Our target is a protein from Lysobacter that contains an IclR-type helix-turn-helix domain.

Here is its sequence: MAGAVMTSDLRRFVVAKIHSVPMLEALLLLRSRDDGWATGELAARLYLPESRVRQLLGELCHERLATMDGDRARYAPTSADVEQIVDALAATYSRHVVAVTELIHSGVGRQARDFADAFVLRRDE

At the site, the target's Val21, Pro22, Leu46 and Leu48 offer a nonpolar surface, with charged Glu25, Arg45 and Arg52 nearby and a loop carrying Tyr47 and Pro49. Another, mostly helical stretch runs from Tyr93 through Val97, Val98 and Thr101 to His105.

We start from this 90-residue minibinder: DEEQIEELIEVIMELMENNPNLRPFYDRFDKIAKKIKKGEFDEEVIRDLYKIIKEIQKNPPFEEDVEYVVFLIIRLIEFLEEKRRERRRR

Computed backbone of the complex, before any changes:
């Protein structure tokens, strides 16, 4: 019997911060290179239009996972704790692609984000 | 590993069968998948998978299911390339 593929902290991070599979793929490419990615270069590697990639980069910046310097995007976690959880995400994704992508794309993660947005779950605290 | 390859194939084929924008690629992908399951994934198989990606992407903008399938195929290619590298070392 296998335990949970992801820790509770990792699952919560994904549900809260990673809005789509393309967003995850962009994040991990940014993480893979210290000197960053030009937007067009990233779009070619992701097989996506530049307009879609600019949208993904905007989402990453909003979640404080990336920064833009002109047309160049860089991985920019705000703390060691964020960097560690993204490292764990990368490691988990490398071994459990379907489990991670289903959480993001089809499943509970998308529904939970929609539900939280609609009802402001922190009201009960 | 081989379990992840099988999982990827299953999800890709389900999405292709159930989405009109992907359904035209189902039979081509199925043929490739059968080769992969037999352990036959040389450079031609890899090239055929990239060709499917390019053809899927001729008509942007893409709905999220189409984007998802493309990334699943990319990850499938990466697992196959890893297995091909392992075969060449031994």
């Amino acid at each position: 019997m296998a335990g949970a593929v992801m820790t509770s902290d990792l699952r919560r991070f994904v549900v809260a911060k990673i809005h789509s599979v393309p967003m995850l793929e962009a994040l991990l490419l940014l993480r893979s290179r210290d000197d960053g990615w030009a937007t067009g270069e990233l779009a070619a590697r992701l097989y996506l239009p530049e307009s879609r990639v600019r949208q993904l980069l905007g989402e990453l910046c909003h979640e404080r996972l990336a920064t833009m310097d002109g047309d160049r995007a860089r991985y920019a976690p705000t703390s060691a704790d964020v960097e560690q959880i993204v490292d764990a995400l990368a490691a988990t994704y490398s071994r459990h692609v379907v489990a991670v992508t289903e959480l993001i794309h089809s499943g509970v993660g998308r529904q939970a984000r929609d539900f939280a947005d609609a009802f402001v779950l922190r009201r009960d605290e | 590993d081989e379990e992840q390859i099988e999982e990827l194939i299953e999800v890709i084929m389900e999405l292709m069968e159930n989405n009109p924008n992907l359904r035209p690629f189902y039979d081509r992908f199925d043929k490739i998948a059968k080769k992969i399951k037999k352990g036959e994934f040389d450079e031609e198989v890899i090239r055929d998978l990239y060709k499917i990606i390019k053809e899927i992407q001729k008509n942007p903008p893409f709905e999220e299911d189409v984007e998802y399938v493309v990334f699943l195929i990319i990850r499938l290619i990466e697992f196959l390339e890893e297995k091909r590298r392992e075969r060449r070392r031994r």

Every structure and every effect on binding here is computed, not measured. Each trial mutates the binder and is compared with the best version so far, the working design.

Trial 1 changes Pro60 to Arg, Phe62 to Met, Glu67 to Asp and Tyr68 to Ile, and the predicted hold on the target is much looser. In the binder's loop, Arg60 gains a hydrogen bond to the backbone of target Tyr47, while Met62 makes no lasting contact. On helix 4, Asp67 keeps the salt bridge to target Arg52, but Ile68 loses tyrosine's packing and hydrogen bond with target Thr101. We cannot divide the blame among four mutations, and we keep none.

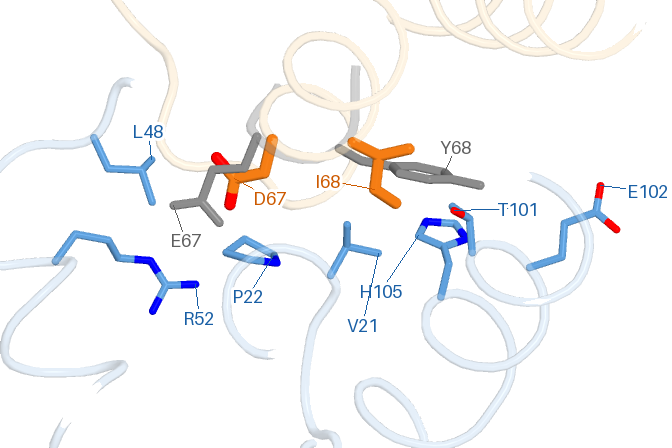
Tyr68 to Ile and Glu67 to Asp near target Val21, Arg52, Thr101 and His105, with old side chains gray, new ones orange and target residues blue. Dashes in these pictures mark polar contacts in a single prediction; only those that persist from model to model count as bonds in the text.

Trial 2, Asp65 to Leu, shifts predicted binding unfavorably. This helix 4 residue trades a hydrogen bond with target His105 for packing against it. Perhaps the spot suits a polar group better, though contacts from binder Gln4 and Tyr50 also slip. Asp65 stays.

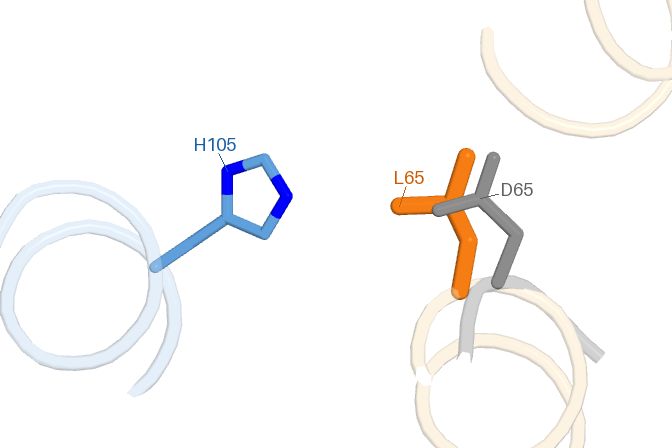
Asp65 to Leu beside target His105.

In trial 3, Tyr68 to Gly makes the modelled binder far less sticky. Tyrosine lies against target Val21, Thr101 and His105 and hydrogen-bonds to Thr101; with glycine, no reliable bound arrangement emerges. Removing the ring probably leaves a gap, and glycine may also weaken the helix.

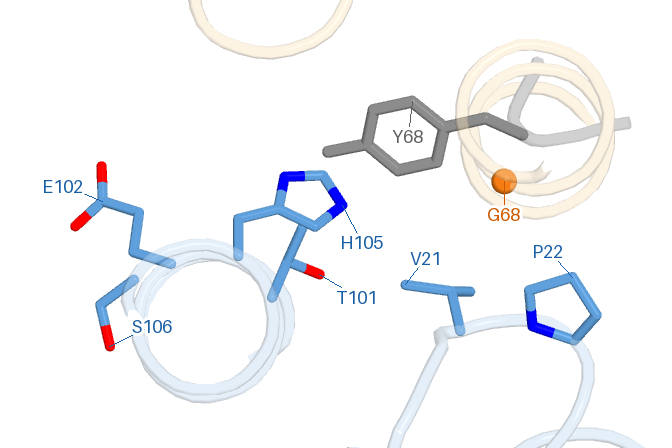
Tyr68 to Gly among target Val21, Thr101 and His105.

Trial 4 combines Gln57 to Met, Glu67 to Lys, Tyr68 to Ser and Phe79 to Gln, and sharply reduces predicted binding. The original residues touch target Tyr47, Arg52, Thr101 and Val97, respectively, but the variant cannot be placed with confidence. A lysine facing Arg52 could repel it, and serine is much smaller than tyrosine, though neither effect is isolated here.

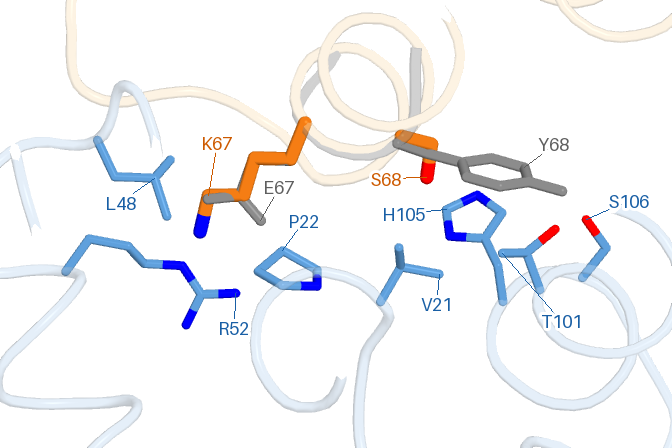
Tyr68 to Ser and Glu67 to Lys, overlaid on the earlier design's pose near target Arg52, Thr101 and His105.

For trial 5, Gln4 to His, computed binding strength is lower. From helix 1, glutamine hydrogen-bonds to the target backbone at Arg95, His96 and Val97. Histidine keeps only the bond to Arg95, presumably because a rigid ring cannot follow the backbone as a flexible amide can. We are still on the starting design.

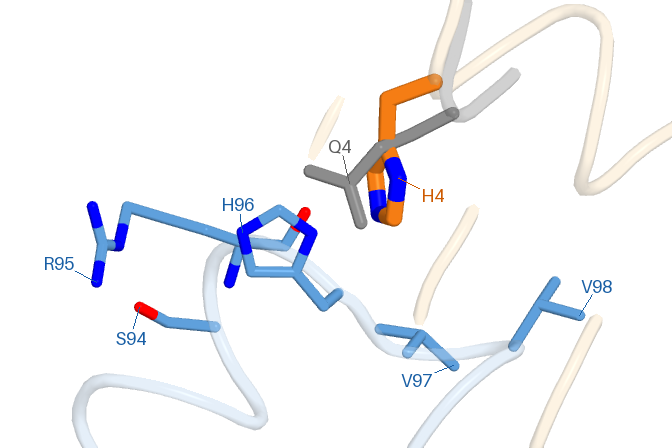
Gln4 to His beside target Arg95, His96 and Val97.

Trial 6, Leu8 to Ile, tightens the predicted hold. On helix 1, leucine touches target Val97 and Val98, whereas isoleucine touches only Val97; elsewhere, binder Phe62 settles against target Pro49. The branched side chain may seat the helix differently, but the contacts offer no clear explanation. Ile8 enters the working design.

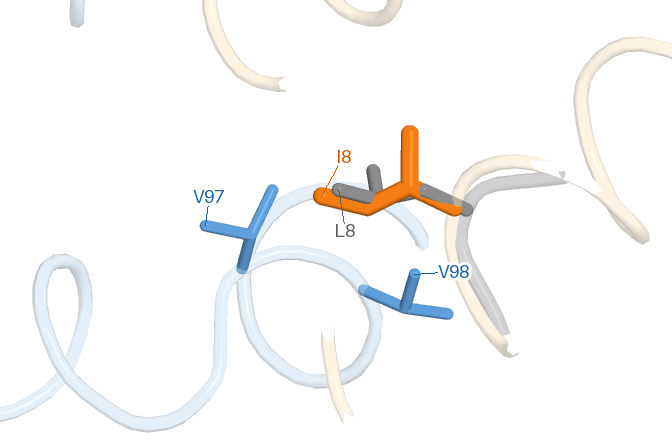
Leu8 to Ile beside target Val97 and Val98.

Trial 7, Phe71 to Met, moves predicted binding in a favorable direction. From helix 4, both side chains rest against target Val21, Pro22, Glu25, Leu46 and Leu48. Since the partners are unchanged, my inference is that flexible methionine fits this largely nonpolar patch more comfortably than a stiff ring. We carry Met71 forward.

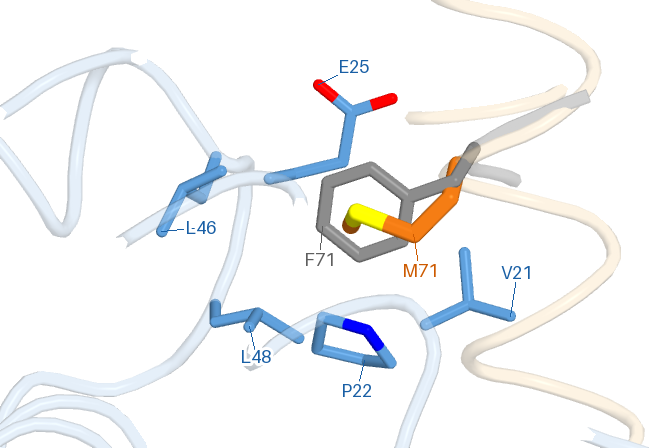
Phe71 to Met among target Val21, Pro22, Glu25, Leu46 and Leu48.

In trial 8, Lys83 to Met leaves the modelled binder about as sticky as before. Neither side chain, far along helix 4, makes sustained contact with the target, which probably explains it. Lys83 remains.

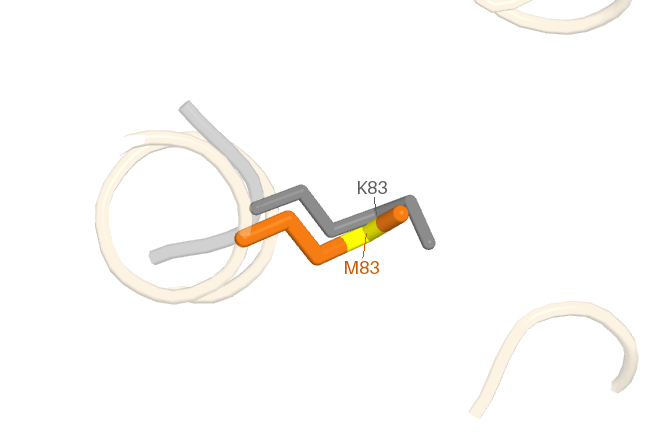
Lys83 to Met, with no target residue near enough to draw.

Trial 9, Tyr68 to Asn, greatly reduces predicted binding. Asparagine only grazes target Val21 and Pro22 and loses Thr101 and His105, while binder Asp65 also loses its hydrogen bond to His105. The short amide seems unable to span the space tyrosine fills.

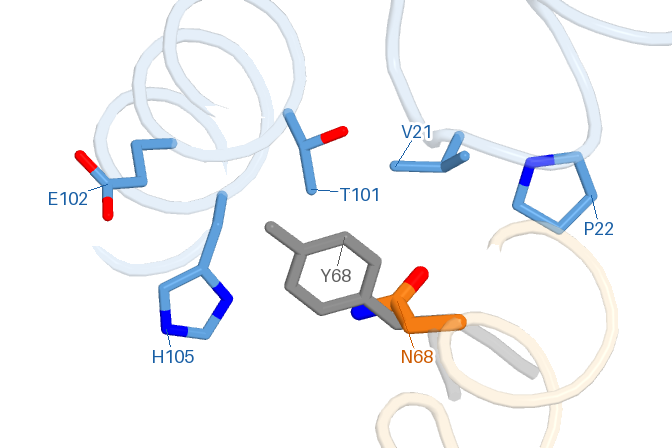
Tyr68 to Asn near target Val21, Pro22, Thr101 and His105.

With trial 10, Tyr68 to His, computed binding strength is far below the working design's. Histidine still lies against target Val21 and His105, but both interactions with Thr101 go, as does the hydrogen bond from binder Asp65. So a ring alone seems insufficient; tyrosine's reach and hydroxyl probably matter too. Tyr68 stays.

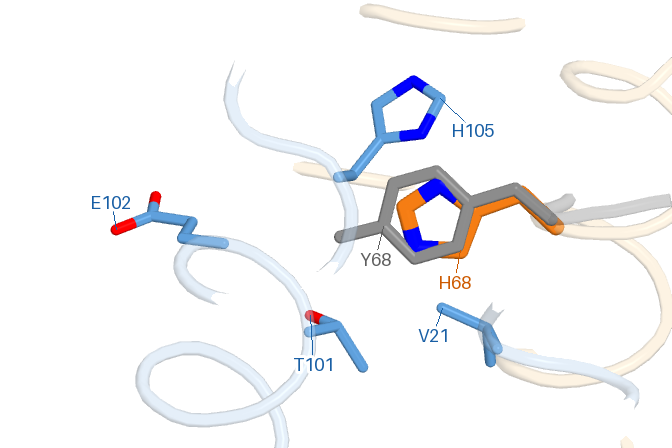
Tyr68 to His near target Val21, Thr101 and His105.

Trial 11 brings Phe62 to Met, Asp65 to Leu, Arg75 to Leu and Glu78 to Tyr, and the predicted hold loosens drastically. In the working design, Arg75 and Glu78 on helix 4 form salt bridges with target Glu25 and Arg45. The variant has no dependable docking geometry. Removing both charge pairs may contribute, but so may the other mutations, and we drop all four.

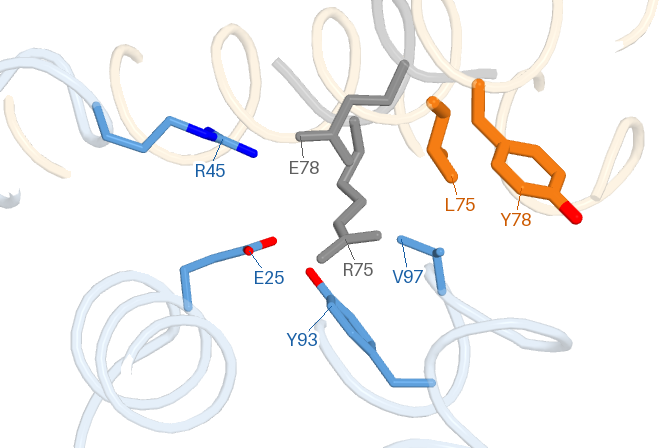
Arg75 to Leu and Glu78 to Tyr, overlaid on the earlier design's pose near target Glu25, Arg45 and Tyr93.

Trial 12, with Glu67 to Arg, Tyr68 to Gln, Met71 to Glu and Leu72 to Phe, shifts predicted binding strongly for the worse. Again the complex is too uncertain to read. Arg67 would face target Arg52, and Glu71 would put a charge into the nonpolar patch beside target Glu25. Both clashes are plausible, but Tyr68 is gone too, so we cannot single out a cause. The working design stands.

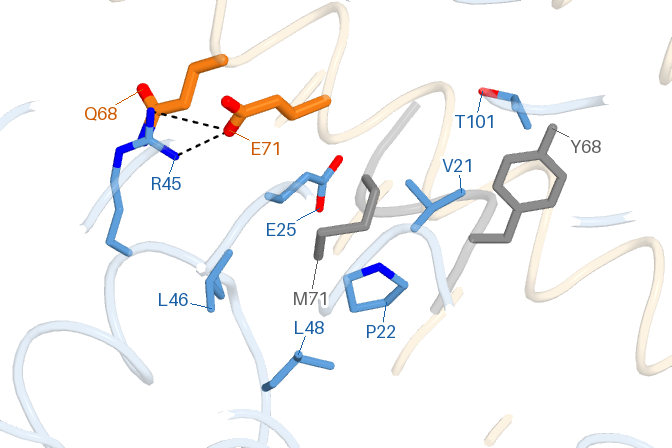
Met71 to Glu and Tyr68 to Gln near target Val21, Glu25, Leu46 and Thr101.

In trial 13, Gln57 to Gly, Phe62 to Leu, Val70 to Ile and Glu81 to Lys together make the modelled binder stickier. On helix 3, Gly57 gives up glutamine's packing and backbone hydrogen bond with target Tyr47. Leu62 only brushes target Leu48 and Pro49, where phenylalanine sat snugly. Position 70 still skims target Leu46 and Tyr47, and position 81 stays out of contact.

The gains appear elsewhere: binder Lys54 meets target Tyr47, Pro60 meets Pro49, and Arg75 meets Val97. Smaller side chains may let the binder settle differently against the target's loop, but no single mutation earns the credit. All four go forward.

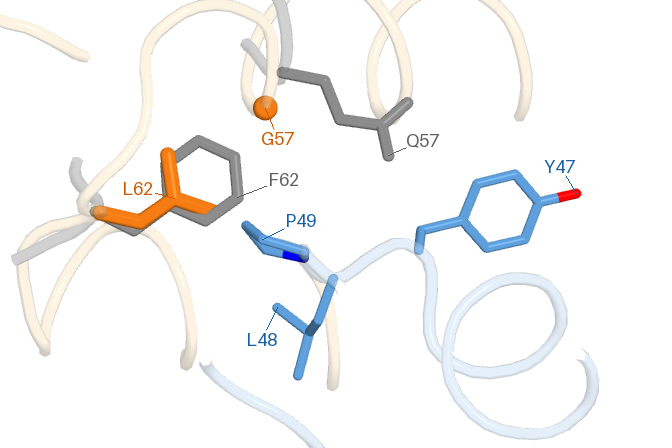
Phe62 to Leu and Gln57 to Gly beside target Tyr47, Leu48 and Pro49.

Trial 14, Asp65 to Glu, hardly alters predicted binding. The longer acid loses the hydrogen bond to target His105, so that bond looks dispensable here, and its loss alone may not explain the earlier leucine result. We keep Asp65.

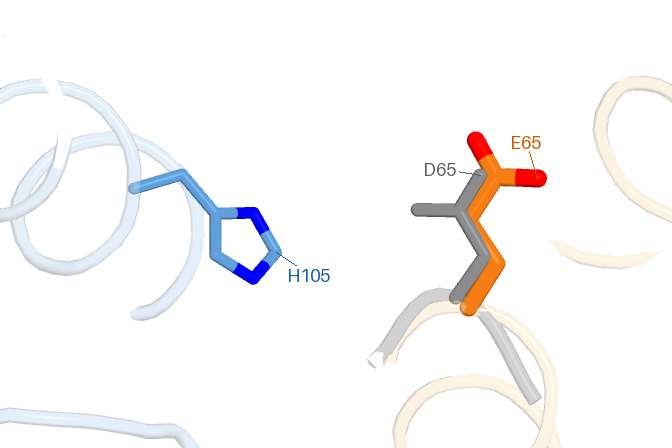
Asp65 to Glu beside target His105.

For trial 15, Glu64 to Asn, computed binding strength is roughly level with the working design's. On helix 4, glutamate just grazes target His105 and Arg110, while asparagine rests on Val108. This looks like an even trade at the rim, and Glu64 stays.

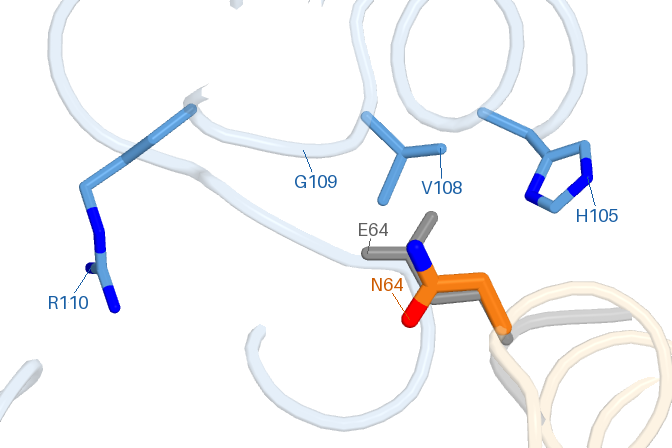
Glu64 to Asn near target His105, Val108 and Arg110.

Trial 16, Glu78 to Gln, leaves the predicted hold about as it was. The neutral amide gives up the salt bridge to target Arg45, perhaps cheaply because water competes for both charges. We retain Glu78.

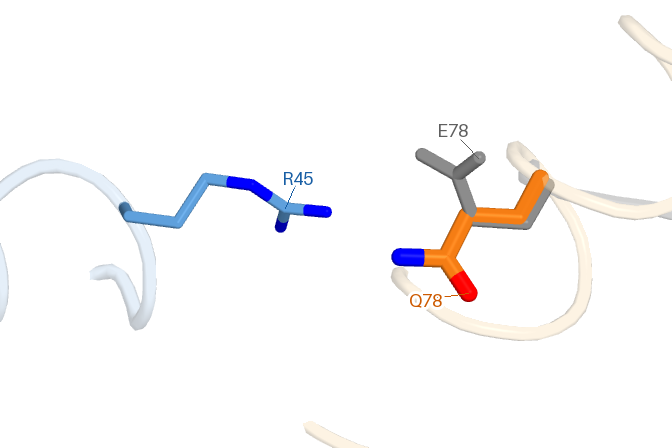
Glu78 to Gln beside target Arg45.

The best design, then, comes from trial 13 and carries Ile8, Gly57, Leu62, Ile70, Met71 and Lys81. It is predicted to bind far better than the start, with a confidently modelled interface.

Here is its sequence: DEEQIEEIIEVIMELMENNPNLRPFYDRFDKIAKKIKKGEFDEEVIRDLYKIIKEIGKNPPLEEDVEYVIMLIIRLIEFLKEKRRERRRR

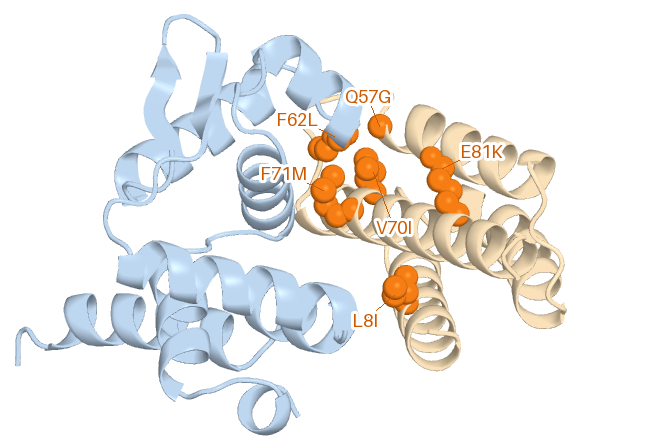
The final complex, with the target pale blue, the binder pale orange and side chains that differ from the start as orange spheres.

So what does this target want? The predictions favor tyrosine at binder position 68, reaching target Val21, Thr101 and His105, and methionine at 71, against the patch around Pro22, Leu46 and Leu48. On helix 1, they favor glutamine at 4 for the target backbone and isoleucine at 8 against Val97. Gly57, Leu62, Ile70 and Lys81 are supported only as a set.

Binder Glu67 and Arg75 complement target Arg52 and Glu25 and seem worth keeping, though neither is tested alone, while positions 64, 78 and 83 tolerate the substitutions tried. The predictions argue against leucine at 65, histidine at 4 and, more tentatively, like charges facing each other. Above all, they argue against replacing Tyr68 with something smaller.